Student: Let me put the two chains down first.
Target, RNA polymerase sigma-24 subunit (ECF subfamily) from Marivirga, possibly only one domain of it: MKQKLIQQFYQDYQEKLIKFAFALMRSQENAEEAVHNVFRRLWASDKLSEIEKPYPYLIQCTKFEAYAILAQEKKQKEVNLQFLKSEAEEKRLVETNENRLIQLRTAIDSLPPKCKKIMRLKVDDGLTHREISDYLKLSKKTVENQVTIAIKKIKKYLSDH
Starting binder, a 63-residue minibinder: SEEEVVKQITEVIENSGLDPEELMSILEEIIEDLIENSGEEFSEEEVRRIHQQGFRAFLIYFL

The two are predicted to dock like this:
């Protein structure tokens, strides 16, 4: 019965999903609503046993519900513009480590030519996978695969140094 | 602001709970959605810098 599986997903993932939704939405109430909507839809679904990777699936569901709520609020905010000032300021600044970025650039320079070229376009020039696909005349999937390969090689490089 | 969007991207990266490959597969969509939902209009150069900083933040966090 799917009740036990849904209860297990709720116990395992609810807190993480709410944190993710909060990062997207900047509102605890909205984040909780988005996640509750996810689980409400899961009750209506008959695909639960077919989910190979539950957490990535739930993250996508949460993203969808969050964006639906944000779209509704954007319409209301356009009517009510004067009250944008008091956003909660969370001092969770992770300062960019200049030394870390230098290490990453060194690791990128050690990559095979195709991986290196794609990673330089992303890191130095800020191109998306679609833009790189158009520029190099490669499929978007090929670009995505090269980025995945590059990440694994960089991880190994940094682990060895 | 550009900086606020990058800060938000960093928070998403830290709180997604996905492994790097899973997050990378949706990261650009998330960045584009955060830009759209910021309520600001960014130049093409500003959007490119936001993507650049978001990807750098991803690498720094996971690697």
């Amino acid at each position: 019965m799917k009740q036990k599986l849904i209860q297990q997903f709720y116990q395992d993932y609810q807190e993480k999903l709410i944190k993710f939704a909060f990062a997207l939405m900047r509102s605890q109430e909205n984040a909780e609503e988005a996640v509750h909507n996810v689980f409400r839809r899961l009750w209506a679904s008959d695909k639960l046993s077919e989910i190979e990777k539950p957490y990535p699936y739930l993250i996508q569901c949460t993203k969808f519900e969050a964006y639906a709520i944000l779209a509704q609020e954007k319409k209301q905010k356009e009517v009510n513009l004067q009250f944008l000032k008091s956003e909660a300021e969370e001092k969770r600044l992770v300062e960019t480590n200049e030394n870390r970025l230098i290490q990453l650039r060194t690791a990128i320079d050690s990559l095979p030519p195709k991986c290196k070229k794609i990673m330089r376009l992303k890191v130095d020039d800020g191109l998306t996978h679609r833009e790189i696909s158009d520029y190099l005349k490669l499929s978007k999937k090929t670009v995505e695969n090269q980025v995945t390969i590059a990440i694994k090689k960089i991880k190994k490089y940094l682990s060895d140094h | 602001s550009e900086e606020e969007v990058v800060k938000q991207i960093t928070e998403v990266i830290e709180n997604s709970g996905l492994d790097p490959e899973e997050l990378m597969s949706i990261l650009e969509e998330i960045i584009e959605d955060l830009i759209e939902n910021s309520g600001e209009e960014f130049s093409e150069e500003e959007v490119r810098r936001i993507h650049q900083q978001g990807f750098r933040a991803f690498l720094i966090y996971f690697l």
Where on the target does the binder sit?

Tutor: Mostly on target helices. The site mixes greasy patches, such as F20, A23 and L24, or M119 and V123, with charged residues such as K63, K122, R100 and E131. The binder has three helices. In the starting model, helix 1 lies by the F20 patch, helix 2 runs past K63, K122 and H129, and helix 3 covers M119 and V123. Every structure here is computed, and every effect is read from how a structure prediction model scores the interface; nothing is measured.

Student: Take E14Y/L63Y first. E14 is on helix 1, and L63 is the binder's last residue. What do two tyrosines do?

Tutor: Predicted affinity is lower, so the starting sequence remains the best design so far. E14 has no lasting target contact, and Y14 only grazes K74. L63 rests on target L104, I154 and K155, and its backbone hydrogen-bonds to R100; Y63 loses that bond and leans on I151 and K155. The whole pose also shifts, so the loss can't be pinned on either tyrosine.

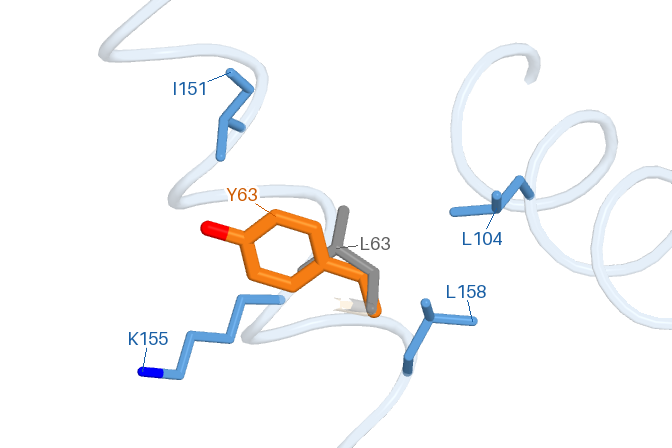
Close-up of L63Y, with the old binder laid onto the new pose: old side chain gray, new one orange, and target residues L104, I151, K155 and L158 blue. Only one of the repeated predictions is pictured each time, with dashes for its possible hydrogen bonds; the text follows the consensus of the predictions, so the two can differ.

Student: What about V12T/E32D, one substitution on helix 1 and one on helix 2?

Tutor: Predicted binding is unchanged, and the best design so far stays put. V12 sits against target F20, A23 and L24; T12 keeps F20 and L24. E32 merely grazes T128, and D32 doesn't reach it. Threonine is close to valine in size, which may be why so little changes.

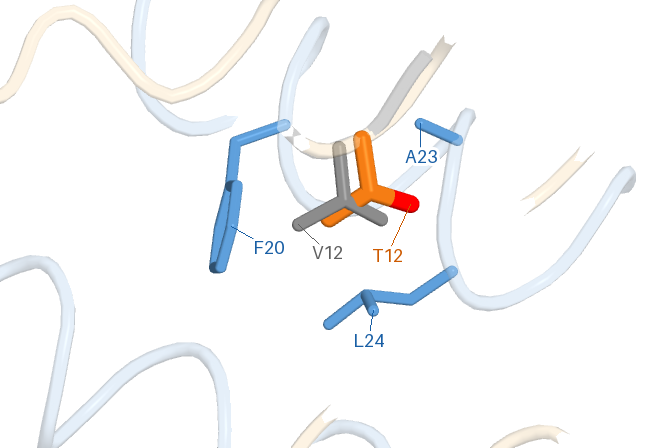
Close-up of V12T with target residues F20, A23 and L24.

Student: Next, Q8N/E21S/F55W, with one change on each helix?

Tutor: The calculation strongly disfavors this mutant, and it is set aside. Q8's side chain hydrogen-bonds to the target backbone at A23 and L24, and the shorter N8 makes no such bond. E21 lies along K152, while S21 touches nothing. F55 covers M119, K122 and V123; W55 keeps K122 but otherwise turns to H129 and V147. With three changes at once, the large loss has no single owner.

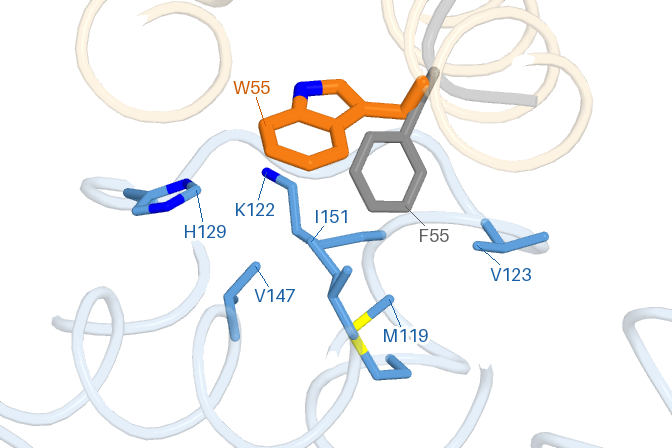
Close-up of F55W with target residues M119, K122, V123, H129, V147 and I151.

Student: L34F, on helix 2, swaps one greasy side chain for a bigger one. Does the size matter?

Tutor: Not noticeably: predicted affinity is about the same, and the starting sequence still leads. L34 rests on target L24, whereas F34 makes only light contact with L24 and Y67. The pose shifts, and Q8 and S16 lose some of their contacts on helix 1's side. The contacts don't explain why those losses cost nothing.

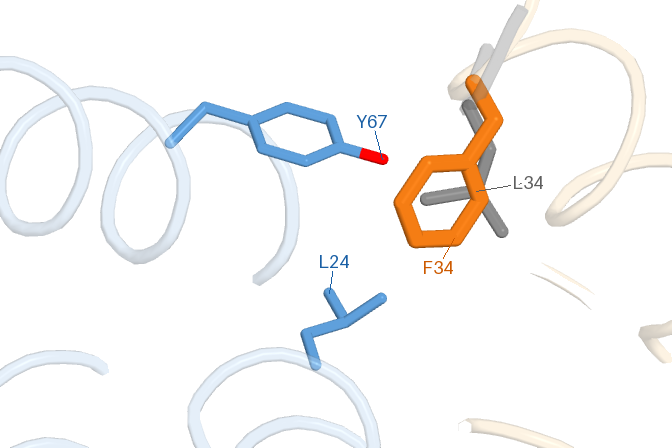
Close-up of L34F with target residues L24 and Y67.

Student: And Q52R, on helix 3?

Tutor: No real change in predicted binding, so it is not kept. Q52's side chain hydrogen-bonds to the target backbone at V123 and D124 and touches G126. R52 gives up those bonds but lies against all three residues. Perhaps the longer side chain's added contact offsets the lost bonds.

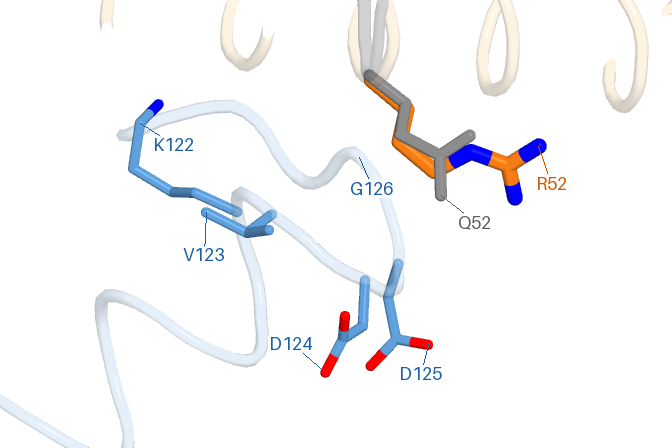
Close-up of Q52R with target residues K122, V123, D124, D125 and G126.

Student: N15M replaces a polar residue near the end of helix 1 with a greasy one. What happens?

Tutor: The calculation is indifferent, and the best design so far is still the start. N15 sits against target K19; M15 keeps that contact and adds A23. One more contact with a small alanine may be too little to register.

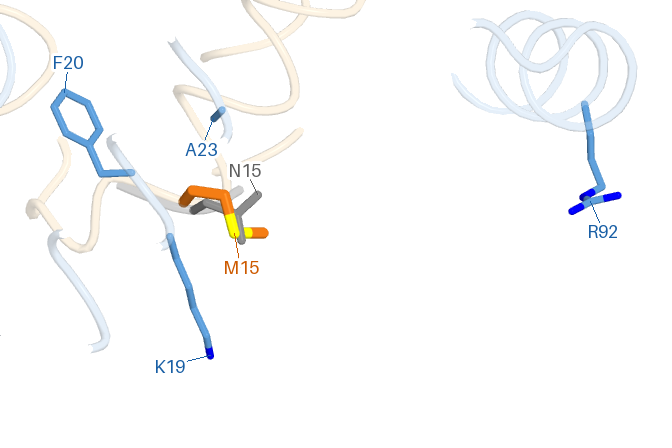
Close-up of N15M with target residues K19, F20, A23 and R92.

Student: L34V/R56Y/L63I spans helix 2, helix 3 and the C-terminal end. How does it fare?

Tutor: Predicted affinity is much lower, and the mutant is dropped. V34 loses L34's contact with target L24. I63 loses the backbone hydrogen bond to R100 and swaps I154 and K155 for L158, though it keeps L104. R56 touches L101, hydrogen-bonds to the V123 backbone and sits near R105, a like charge. Y56 touches L101, L104 and V123 and hydrogen-bonds to R105, so its own contacts don't look poor. The three changes can't be separated here.

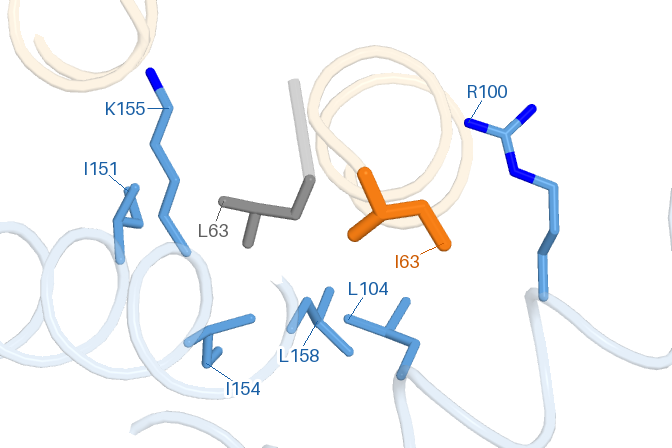
Close-up of L63I with target residues R100, L104, I151, I154, K155 and L158.

Student: F55N changes helix 3's phenylalanine by itself. What does that show?

Tutor: It is expected to hurt badly, and this time only one substitution is involved. F55 covers target M119, K122 and V123. N55 hydrogen-bonds to K122, both side chain and backbone, but no longer touches M119 or V123. Nearby, Q52 loses its bond to V123 and its contact with G126. The likely reason is that a small polar side chain can't replace the greasy contact of a phenylalanine.

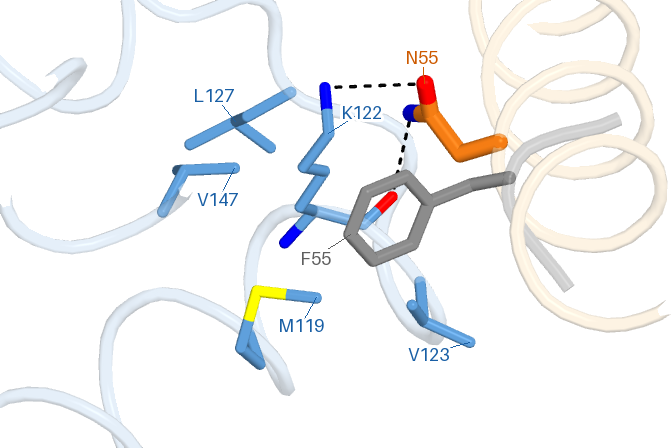
Close-up of F55N with target residues M119, K122, V123, L127 and V147.

Student: Still working from the starting sequence, try E11F/M24Q. One makes helix 1 greasier, the other makes helix 2 more polar.

Tutor: Predicted affinity is higher, and this mutant becomes the best design so far. E11 forms a salt bridge with target R26; F11 gives that up and lies against A23, R26 and F83. M24 touches H129 and V147, while Q24 hydrogen-bonds to H129 and touches V147 and I151. An aromatic beside F83 and a polar group beside H129 both seem sensible matches, but the two share the credit.

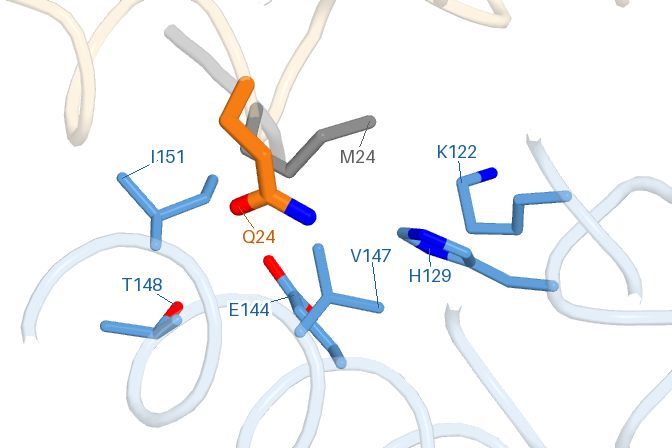
Close-up of M24Q with target residues K122, H129, E144, V147, T148 and I151.

Student: Onto that design, then, goes V12F/E28K. The first enlarges a greasy residue on helix 1, and the second reverses a charge on helix 2.

Tutor: Predicted binding is reduced, so E11F/M24Q stays in front. In that design V12 touches only target L24, and F12 reaches F20, A23 and L24. E28 forms a salt bridge with K122, touches T128 and H129, and hydrogen-bonds to the H129 backbone; K28 has no lasting contact at all. A lysine facing K122 would be repelled by its like charge, though this mutant alone doesn't separate the two changes.

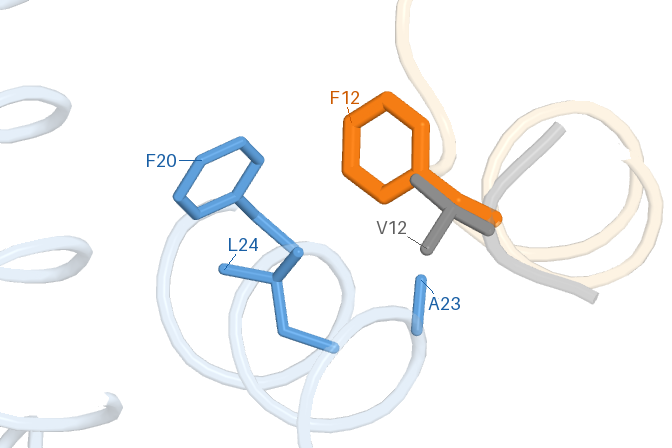
Close-up of V12F, as made together with E28K, with target residues F20, A23 and L24.

Student: Then what does V12F do without E28K?

Tutor: It is favored by the calculation, and the best design so far now carries E11F, M24Q and V12F. F12 again spans target F20, A23 and L24, and F11 picks up F22. The larger aromatic probably suits this greasy patch by covering more of it. The comparison also settles the previous mutant: with F12 helpful by itself, E28K is what drags that pair down.

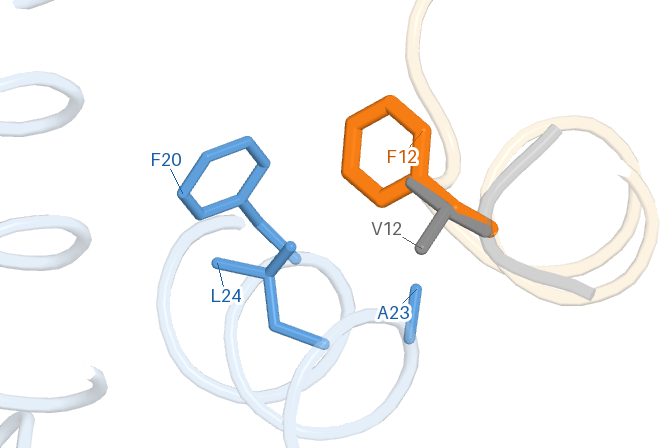
Close-up of V12F, made alone, with target residues F20, A23 and L24.

Student: E21L/E29L takes two negative charges off helix 2. Does the extra grease pay?

Tutor: It is expected to hurt, so neither leucine is kept. E29 forms a salt bridge with target K63 and hydrogen-bonds to Q60; L29 touches nothing. E21 only skims T148 and K152, and L21 rests on T148. Q24 also loses its hydrogen bonds to E144 and T148. Losing the charge that pairs with K63 is a plausible cause, but the two leucines are tested only together.

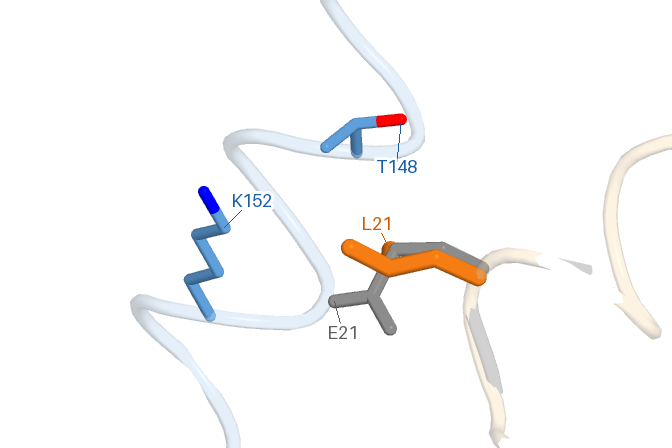
Close-up of E21L with target residues T148 and K152.

Student: Now K7R/E28D/N37L. Two of these keep their charge, and the third turns a polar residue at the end of helix 2 greasy.

Tutor: Predicted affinity rises, and all three join the best design so far. K7 has no steady partner, whereas R7 forms a salt bridge with target E90. D28 keeps the salt bridge with K122 and the hydrogen bond to the H129 backbone. L37 keeps N37's backbone hydrogen bond to K74 and adds contact with Y67. New contacts at 7 and 37 may both contribute, but nothing here divides the gain.

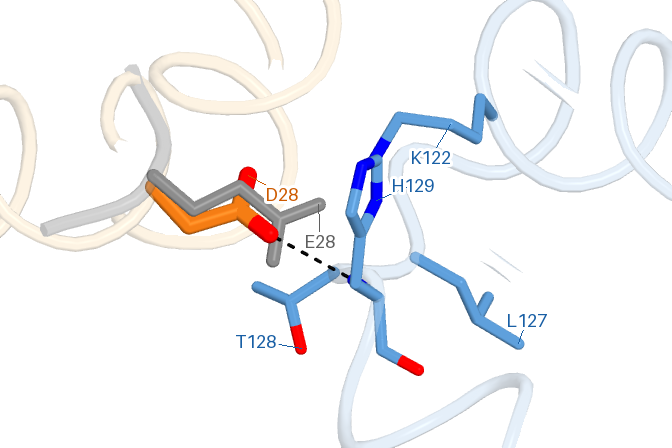
Close-up of E28D with target residues K122, L127, T128 and H129.

Student: What about T10Q/R56Q, on helices 1 and 3?

Tutor: Predicted binding holds level, so the best design so far is untouched. Neither T10 nor Q10 has a lasting target contact. Q56 keeps R56's contact with L101 and its hydrogen bond to the V123 backbone, and no longer sets a positive charge near R105. Keeping those contacts may be why the swap is tolerated.

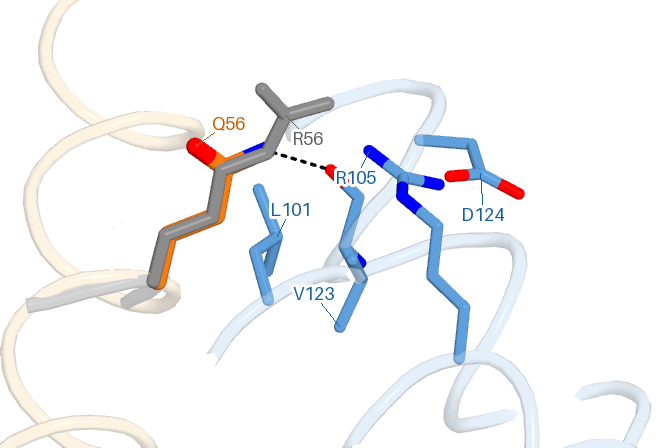
Close-up of R56Q with target residues L101, R105, V123 and D124.

Student: And R48H/R56Q, both on helix 3?

Tutor: This pair also makes no clear difference, and it is not adopted. R48 touches target D125 and G126 and forms a salt bridge with E131. H48 leaves the first two but hydrogen-bonds to E131. Q56 behaves as it does in the previous mutant. Holding on to E131 may be enough to keep the prediction steady.

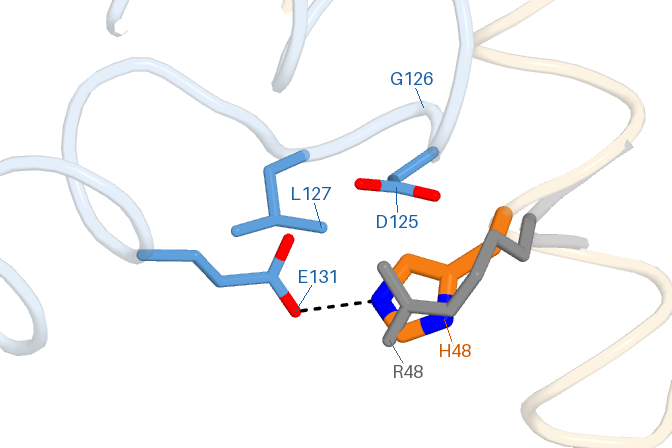
Close-up of R48H with target residues D125, G126, L127 and E131.

Student: D28T removes the charge at position 28 and changes nothing else. What follows?

Tutor: Predicted affinity is lower, and D28 stays. T28 still touches target T128, but the salt bridge with K122 and the hydrogen bond to the H129 backbone are gone. Threonine has no charge to pair with K122, which probably accounts for the loss.

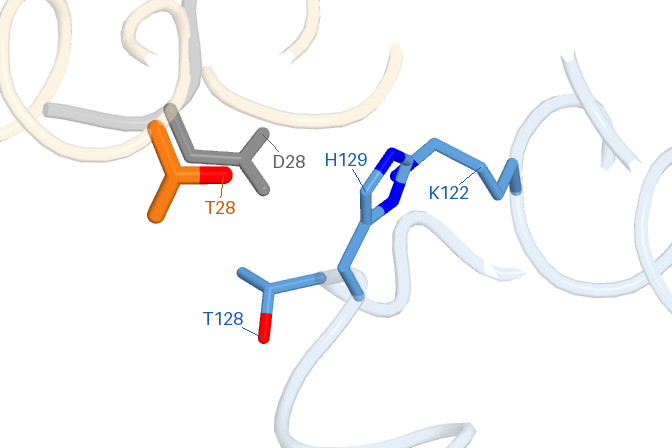
Close-up of D28T with target residues K122, T128 and H129.

Student: Q8R/T10Q alters two helix 1 positions. Any effect?

Tutor: None worth counting; the design it is built on remains the best so far. Q8 has no steady contact in that design. R8 hydrogen-bonds to the target backbone at L24 but sits near R26, a like charge, and the two effects may cancel. Q10 just brushes R92, L93 and V94.

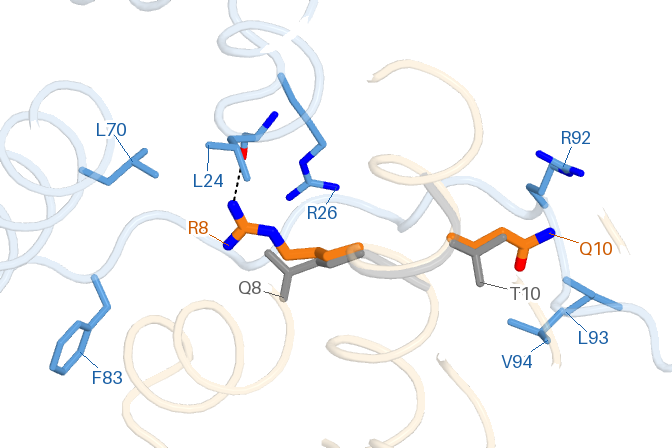
Close-up of Q8R and T10Q with target residues L24, R26, L70, F83, R92, L93 and V94.

Student: S16D/P20K/Q24I covers the first loop and the start of helix 2. How does that come out?

Tutor: It is disfavored by the calculation, and the best design so far stands. D16 skims target K19, F20 and A23 just as S16 does. K20 gains contact with I151 but sits near K155, a like charge. Q24 hydrogen-bonds to H129, T148 and E144; I24 loses all of those bonds and keeps only contacts, with E144, V147, T148 and I151. Isoleucine's side chain can't hydrogen-bond, a likely part of the cost, but three changes are mixed here.

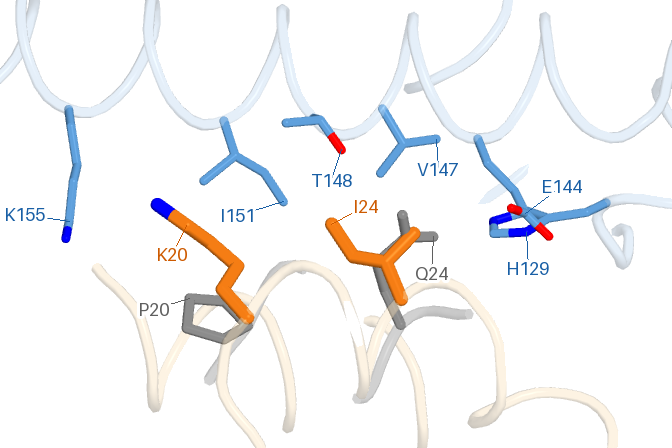
Close-up of Q24I and P20K with target residues H129, E144, V147, T148, I151 and K155.

Student: So which design ends up best overall?

Tutor: The one completed by K7R/E28D/N37L. Relative to the start it carries K7R, E11F, V12F, M24Q, E28D and N37L, and its predicted affinity is far higher. Whether it really binds is unknown.
Final binder: SEEEVVRQITFFIENSGLDPEELQSILDEIIEDLIELSGEEFSEEEVRRIHQQGFRAFLIYFL

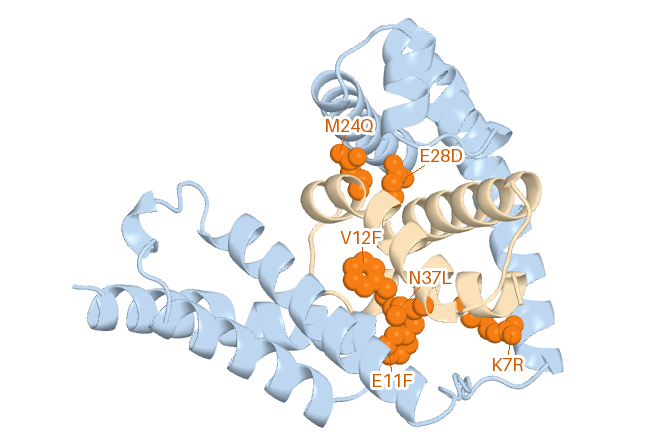
The whole final complex, target pale blue and binder pale orange, with the side chains that differ from the start as orange spheres.

Student: What, then, does this target want from a binder?

Tutor: The predictions favor three things. On helix 1, they favor aromatics against the target's F20, A23 and L24: F12 is supported by itself, F11 only alongside M24Q. An arginine at 7, facing E90, looks useful but comes in a group.

On helix 2, they favor a negative charge at 28 to meet K122. Glutamate and aspartate both serve there, while lysine and threonine both lower predicted affinity. E29, facing K63, probably matters in the same way, though it is tested only with E21L. Q24 suits the polar surroundings of H129, T148 and E144, and L37 suits Y67, both with shared credit.

On helix 3, they favor phenylalanine at 55, over M119, K122 and V123. Asparagine alone costs a great deal there, and tryptophan appears only in a poor triple. L63 is best left alone, since tyrosine and isoleucine both come in losing groups.

Other positions are more forgiving: 15 accepts methionine, 34 phenylalanine and 52 arginine, while 56 accepts glutamine in two different pairs. What the predictions advise against is a positive charge facing K122, a small polar residue at 55, and giving up a charge pair or hydrogen bond for grease that finds no greasy partner.